# Design review of a nanobody against a protein acetyllysine N-acetyltransferase

A tyrosine on a loop marks this site on the target, a protein acetyllysine N-acetyltransferase from Pseudomonadota. Beside it, two helical stretches form a largely hydrophobic surface, bordered by a glutamate and an arginine. Every structure and binding effect described here is computed, not measured.

Target sequence, possibly a single domain of the protein: MFDMSQFRRIVVLTGAGISAESGLSTFRDGGGLWDNHRIDEVATPEAFDLNPDLVQRFYNQRRRAATKAQPNAAHLCLAQVEPQCEHWTLVSQNVDDLHQRAGSQHVLSMHGQLDQYLCVNCHKEGNITGELSTQDVCPHCHKVATLRPRIVWFGEMPLYLDDIMTNLMACDLFVAIGTSGTVYPAAGFVEIAKRNKAHTVMLNLDGTDNLLFDKTITGQASQIVPAYFYDELGFKR

Starting nanobody: QVQLVESGGGLVQAEGSLRLSCLVSGDISFYLFMGWYRQAPGKQREFVARIYSDGSTEYADSVRGRFTISKDNSKKTLYLQMGSLQPEDTAVYYCRLMAMGDYWGQGTQVTVSS

Modelled complex:
């Protein structure tokens, strides 16, 4: 391990922009649509109750797409930086496994993961190895048609909030990547980090009007993330 | 759908006190923080006080010791107790909830006469 950057406690938040560069569509494509479906058709508990077959097919398609996608240079950079930082927290809004496949060891997937199920009857979780259907039997409680994607839908509580808040209050650097700085969660996270005197940085395709970010770098995440962490902060490739 | 409604503003003499309330309506599963912000004519909106979900609080230096933020979860209400008011505290006060969205109230006018 060579000379560390000036920041010892780093929190990184990643959003749709990092996954989009690996070819994955998100709900931010076209004003509340996700792959040509309305949010209220596929991304609420009510949608699942109303049309579970449609919802399962939608997430099966998203799961297949995520399996075919490859981590990009931004994912790989963050995974390489993790062991070089004294206290590293990576929070992902994305539901794909690209950070994990790039080698990140500790990822807080705040909106859940496509490759996991949740049983609505017994509340146990597990891995999905293939597709999920309305005919599946829960391996824990044995009830039919109780498995849903382990995804945080609109109206549901995000995961890991206590850990996220604790790390934001303690960090000396907060970096938001591939997400809007003017809406939840980045707008709230930056306010928490800034009031605790962290340096705050936005790395995004577009700039931000949120003045709580001390620095904004615009460009493709696969280019600006390595440039920031390797070239500016001095982390070793 | 989440809505925030402030009340309790008005005209008060310097050194007086005022209590602002913010009623939160709608279905909220969680929040990061709630807070009060203010905007005087011709100035940028500024932070006044914040309360986090764990109950911890934070204040702007200009109001520390004079203002107290609190909440009543059963009534879904955020409060700002303002004491020792000065003409510089004159502003529109806004309630904020940072949760699955970033929600703001309509604002309530506080005017402190000298």
């Amino acid at each position: 391990m060579f000379d560390m950057s000036q920041f010892r406690r780093i929190v990184v938040l990643t959003g749709a922009g990092i996954s989009a560069e690996s070819g994955l569509s998100t709900f931010r494509d076209g004003g509340g649509l996700w792959d040509n479906h309305r949010i209220d058709e596929v991304a609420t508990p009510e949608a699942f109750d109303l049309n579970p077959d449609l919802v399962q097919r939608f997430y099966n398609q998203r799961r297949r797409a995520a399996t075919k996608a490859q981590p990009n240079a931004a994912h790989l950079c963050l995974a390489q930086v993790e062991p070089q930082c004294e206290h590293w927290t990576l929070v992902s809004q994305n539901v794909d496994d690209l950070h994990q496949r790039a080698g990140s060891q500790h990822v807080l997937s705040m909106h859940g993961q496509l490759d996991q199920y949740l049983c609505v009857n017994c509340h146990k979780e597990g891995n999905i190895t293939g597709e999920l259907s309305t005919q599946d039997v829960c391996p824990h409680c044995h009830k039919v048609a109780t498995l849903r994607p382990r995804i945080v839908w609109f109206g549901e509580m995000p995961l890991y909030l206590d850990d996220i808040m604790t790390n934001l209050m303690a960090c000396d650097l907060f970096v938001a990547i591939g997400t809007s700085g003017t809406v939840y969660p980045a707008a709230g996270f930056v306010e928490i980090a800034k009031r605790n005197k962290a340096h705050t940085v936005m790395l995004n395709l577009d700039g931000t009007d949120n003045l709580l970010f001390d620095k904004t770098i615009t460009g493709q995440a696969s280019q600006i993330v390595p440039a920031y962490f390797y070239d500016e902060l001095g982390f070793k490739r | 759908q989440v809505q925030l409604v402030e009340s309790g503003g008005g005209l008060v003499q310097a050194e007086g006190s005022l209590r602002l309330s913010c009623l939160v309506s709608g279905d909220i599963s969680f929040y990061l923080f709630m807070g009060w912000y203010r905007q005087a004519p011709g100035k940028q909106r500024e932070f006044v006080a914040r309360i986090y979900s764990d109950g911890s609080t934070e204040y702007a230096d200009s109001v520390r010791g004079r203002f107290t933020i609190s909440k009543d979860n059963s009534k879904k209400t955020l409060y700002l107790q303002m004491g020792s008011l000065q003409p510089e505290d004159t502003a529109v006060y806004y309630c904020r909830l940072m949760a699955m969205g970033d929600y703001w109230g309509q604002g309530t006018q506080v005017t402190v006469s000298s």

Numbering runs sequentially along each chain and follows no antibody scheme. At the start, binder residues F30, L32 and F33 in CDR1 and Y52 in CDR2 cover the hydrophobic surface, while M98 and M100 in CDR3 rest on the target's tyrosine, Y184. Binder R50 and R96 form salt bridges with target E191, binder Y37 hydrogen-bonds to it, and binder E58 lies against target R195.

Trial 1. F30G+M100F changes two binder residues that share target P158 and Y184, with F30 also reaching M157 and L161. Should the pair be adopted, the target is predicted to be held more weakly than by the starting design. The variant has no reliable pose, so its contacts are unknown. Glycine probably leaves a gap where the ring of F30 sits, although M100F may share the blame.

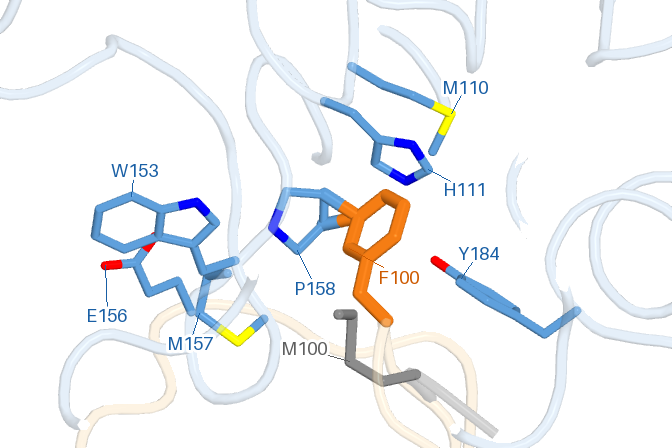
M100F, with the old side chain in gray, the new one in orange, and target residues including M157, P158 and Y184 in blue. In every panel, a dashed line is a polar contact in that particular model; the text counts only contacts that most of the models share.

Trial 2. F30I+E58Q+M100W alters the same two contacts with target P158 and Y184 and removes the binder's charge beside target R195. The variant shows much poorer predicted binding than the starting design. Its placement is uncertain. Isoleucine may cover less surface than phenylalanine, and tryptophan may crowd the target's loops, but neither effect is isolated.

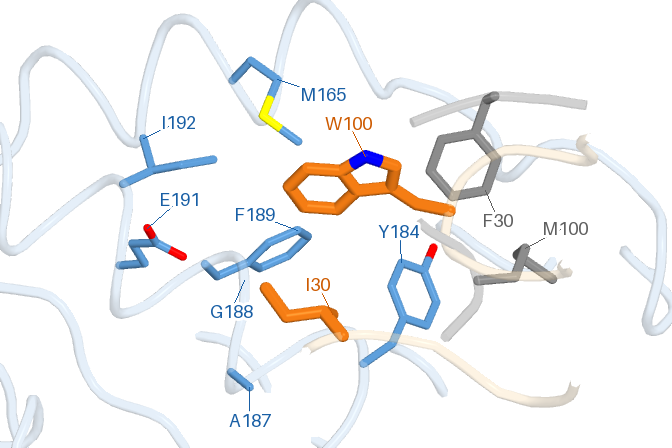
M100W and F30I, shown with target residues including M165, Y184 and F189.

Trial 3. S29G+R50A+A99L replaces binder R50, which bridges to target E191, along with S29, which grazes the target's G155 to M157 loop, and A99, which grazes Y184. With these mutations, the modelled complex seems far more loosely bound. No dependable pose emerges. The lost salt bridge is the likeliest cause, since the other two residues make so little contact.

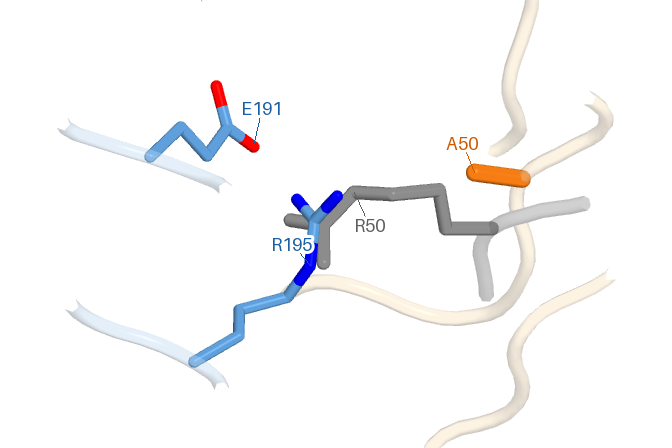
R50A, shown with target E191 and R195.

Trial 4. S29N+F33L+G101F changes binder F33, which sits on target G188, E191 and I192, plus S29 near the target's G155 loop and G101 at the edge of target Y184. Swapping them in is expected to leave the nanobody a weaker binder. The new contacts cannot be assigned. Leucine may cover the helix less well than a flat ring, particularly at G188, where the lack of a side chain exposes the backbone.

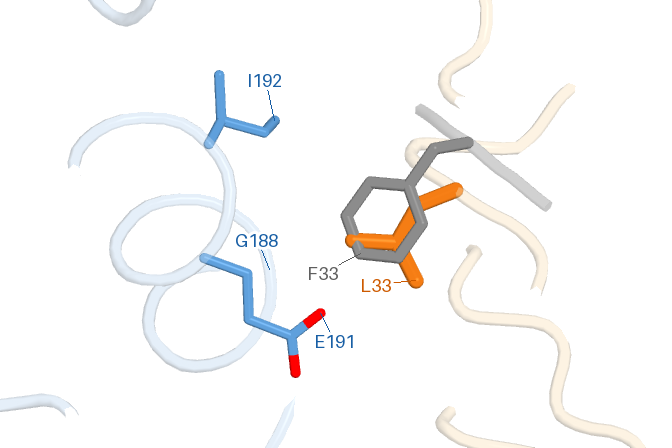
F33L, shown with target G188, E191 and I192.

Trial 5. D54N+M100E changes binder D54, which has no stable target contact, and M100, which rests on target P158 and Y184. Predicted affinity for the target: improved. E100 hydrogen-bonds to the backbone of target G155, binder L32 gains contact with target L161, and N54 still has no steady partner. A polar group able to reach the loop backbone plausibly suits position 100, though removing the charge at 54 may also help. Both mutations are kept, making this the best design so far.

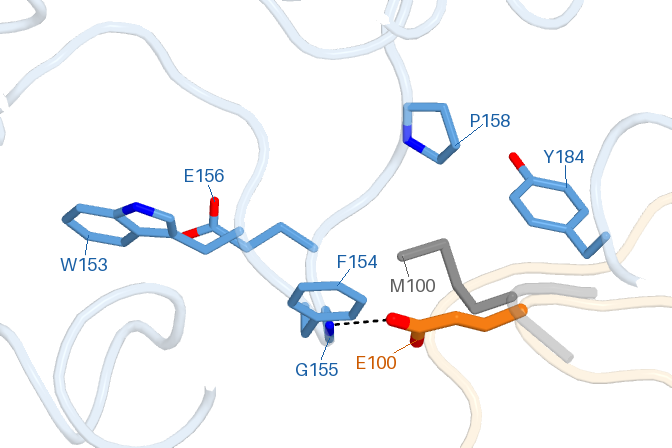
M100E, shown with target residues including G155, P158 and Y184.

Trial 6. L32I+F33M changes the middle of the interface, where binder L32 touches target L161, M165, Y184, G188 and F189, and F33 touches G188, E191 and I192. Should these mutations be adopted, the target is expected to be held far more weakly than by the best design so far. The variant cannot be placed with confidence. Both replacements are hydrophobic, which suggests that shape matters here as well as hydrophobicity.

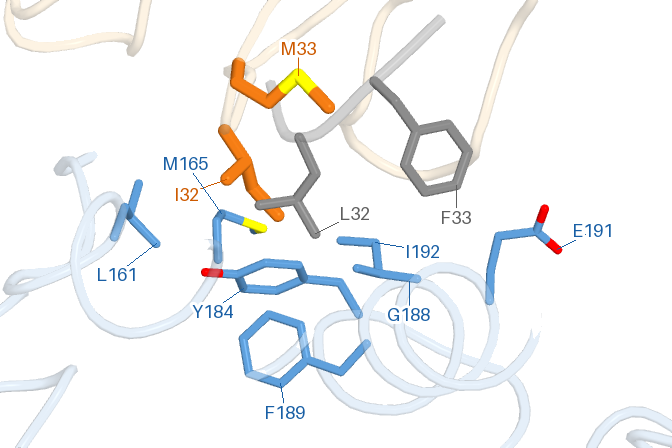
L32I+F33M, shown with target residues including M165, G188, F189 and I192.

Trial 7. F30Y+L32R+A99L adds a hydroxyl to the binder ring lying on target M157, P158, L161 and Y184, replaces the central leucine, and enlarges the alanine that brushes Y184. The variant shows much poorer computed binding. No trustworthy pose is available, but burying arginine's charge among nonpolar target residues is a likely cost.

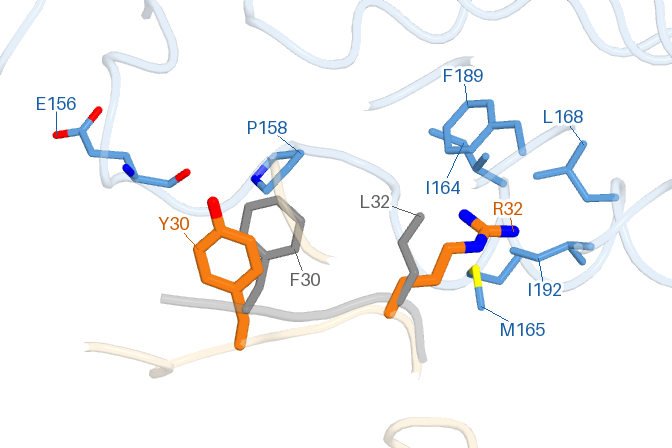
L32R and F30Y, with the variant laid onto the earlier design's pose, shown with target residues including P158, M165 and F189.

Trial 8. L32V+E100D shortens both the binder leucine in the hydrophobic patch and the glutamate bonded to target G155. With this pair, the predicted complex seems much more loosely bound. Its geometry is unresolved. Each side chain keeps its character but loses a carbon, so valine may underfill the patch, aspartate may fall short of the backbone, or both.

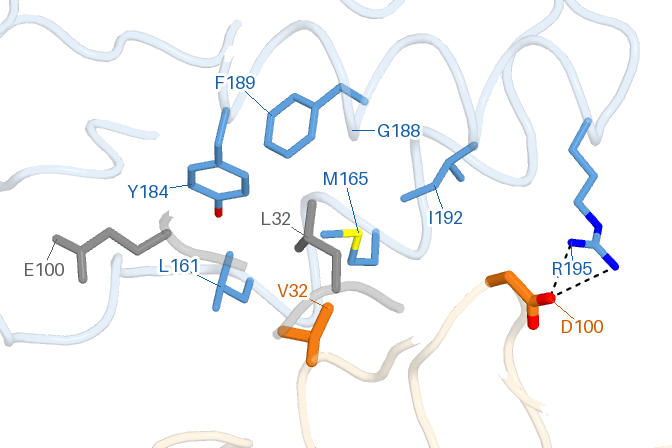
L32V+E100D, shown with target residues including L161, M165, Y184 and F189.

Trial 9. S29P+E58D changes binder S29, which now hydrogen-bonds to the backbone of target G155, and E58, which lies against target R195. Swapping in the pair is predicted to leave the nanobody a stronger binder. P29 rests on G155 without the hydrogen bond, and D58 stays against R195. These contacts do little to explain the gain, though proline may stiffen CDR1 in a useful shape. Both mutations join the best design so far.

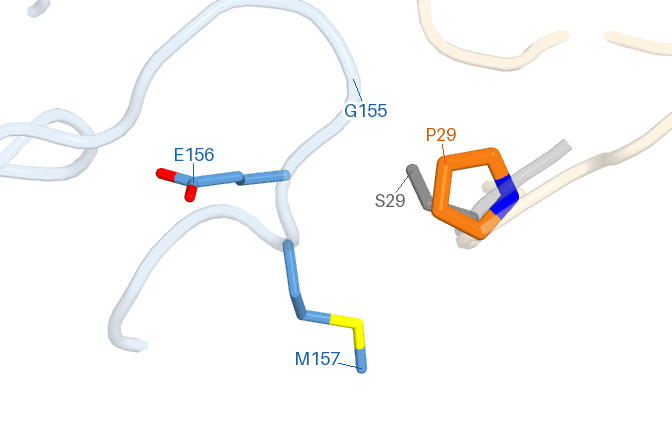
S29P, shown with target G155, E156 and M157.

Trial 10. S53I+M98E+A99S changes binder S53, which skims target M165, M98, which touches A187 and G188, and A99, which skims Y184. Computed affinity for the target: improved. I53 settles on target L161 and M165, E98 keeps only G188, and S99 remains marginal. Elsewhere, binder F30, F47 and N54 gain contact with target L161, R195 and D162 respectively, while binder L32 loses L161 and I192, and F33 loses G188. The added hydrophobic contact at 53 is the most plausible benefit, but it is not tested alone. All three mutations carry forward.

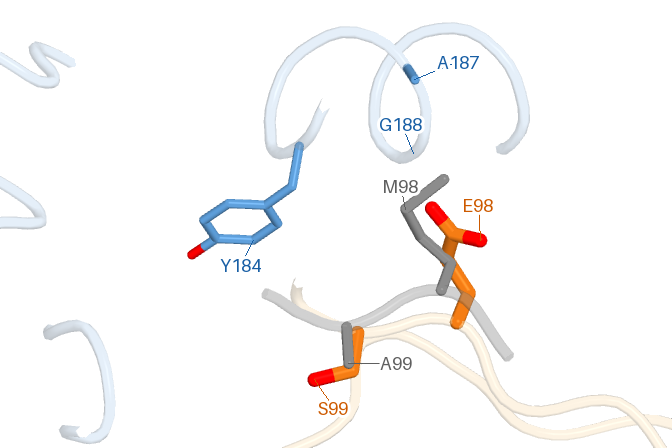
M98E and A99S, shown with target Y184, A187 and G188.

Trial 11. Y52L+S99I replaces the binder tyrosine on target M169 and I192 and the serine at the fringe of Y184. Should it be adopted, the target is predicted to be held much more weakly than by the best design so far. L52 touches target M165, M169 and I192, and I99 still only brushes Y184. The contacts do not account for the drop, although leucine may fit this surface less closely than a broad ring.

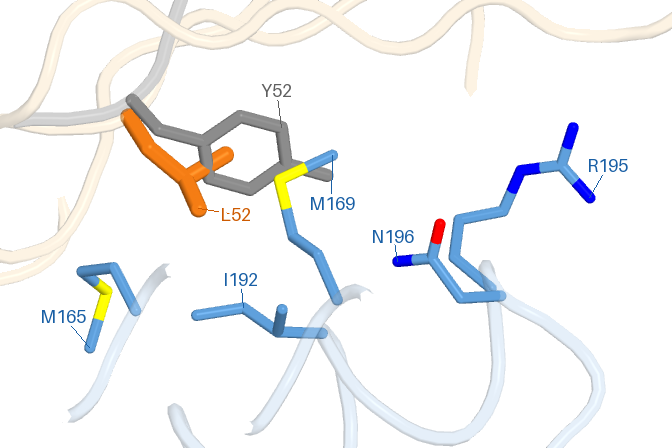
Y52L, shown with target residues including M165, M169 and I192.

Trial 12. L32I+F33Y+D58L changes binder L32, now on target Y184, G188 and F189, F33, on I192, and D58, which at this stage forms a salt bridge with R195. The variant shows far poorer modelled binding. It has no credible pose to inspect. Leucine at 58 cannot pair with arginine's charge, and L32I also features in the loss in trial 6, so both are suspects, without F33Y being cleared.

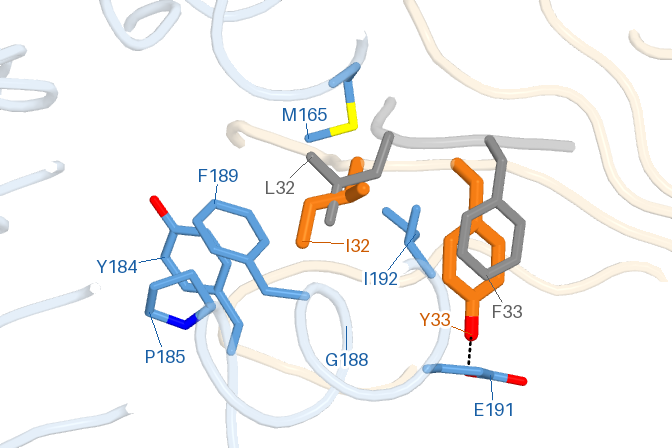
L32I and F33Y, shown with target residues including Y184, G188, F189 and I192.

Trial 13. L32Y+R96K puts a ring in place of the binder leucine on target Y184, G188 and F189, and lysine in place of the arginine bridging to E191. With these mutations, the computed complex seems far more loosely bound. The new contacts are uncertain. Tyrosine may be too bulky for the space, and lysine, though still positive, may not reproduce arginine's reach and hydrogen bonding.

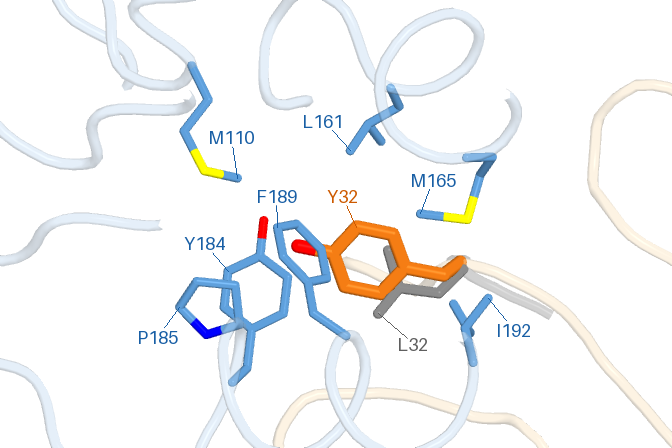
L32Y, with the variant laid onto the earlier design's pose, shown with target residues including L161, M165, Y184 and F189.

Trial 14. Y52T+D58N shrinks the binder residue covering target M169 and I192 and neutralizes the partner of target R195. Swapping them in is expected to leave the nanobody a much weaker binder. T52 only grazes M169. N58 loses the salt bridge but stays against R195, hydrogen-bonding to its backbone and to target N196. Binder R50 also loses its contact and salt bridge with target E191, and I53 leaves M165. The new hydrogen bonds apparently cannot repay these losses.

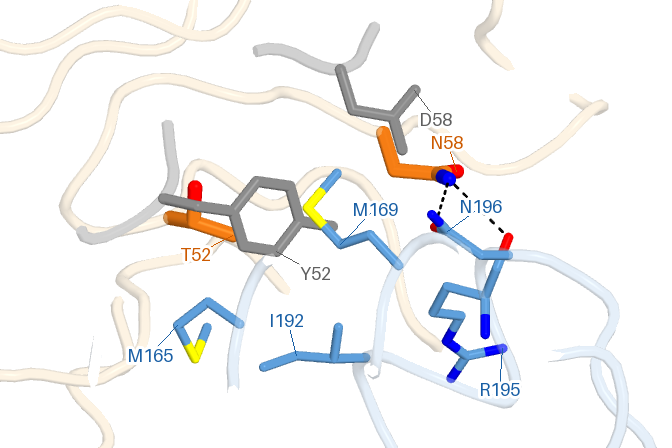
Y52T+D58N, shown with target residues including M169, I192, R195 and N196.

The best design overall comes from trial 10 and carries S29P+S53I+D54N+E58D+M98E+A99S+M100E. It is predicted to bind far better than the starting design, and its interface is modelled with confidence.

Final nanobody: QVQLVESGGGLVQAEGSLRLSCLVSGDIPFYLFMGWYRQAPGKQREFVARIYINGSTDYADSVRGRFTISKDNSKKTLYLQMGSLQPEDTAVYYCRLESEGDYWGQGTQVTVSS

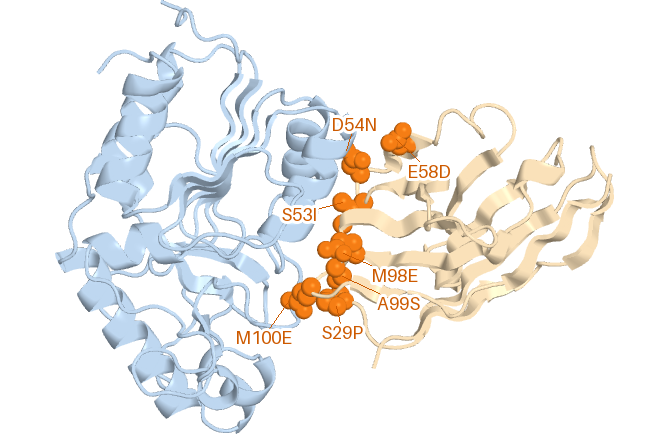
The whole final complex, with the target in pale blue, the binder in pale orange, and side chains that differ from the start as orange spheres.

The predictions favor a closely fitted hydrophobic center. Binder F30 covers target M157, P158, L161 and Y184, L32 meets Y184, G188 and F189, and F33 rests on I192. Binder Y52 spans M169 and I192, and I53 extends the coverage to L161 and M165. The preference appears to be for these aromatic rings at 30, 33 and 52, leucine at 32, and a nonpolar side chain at 53.

Around that center, they favor complementary charges: binder R50 and R96 for target E191, and D58 for R195. The best model also has P29 on target G155, E98 on G188, and N54 hydrogen-bonded to T166. Glutamate is the favored residue at 100, where it first bonds to target G155 and finally rests on Y184.

The predictions argue against reshaping or charging L32, removing the aromatic rings, placing a large ring at 100, or giving up the salt bridges. Every trial combines mutations, so each preference at a single position remains an inference.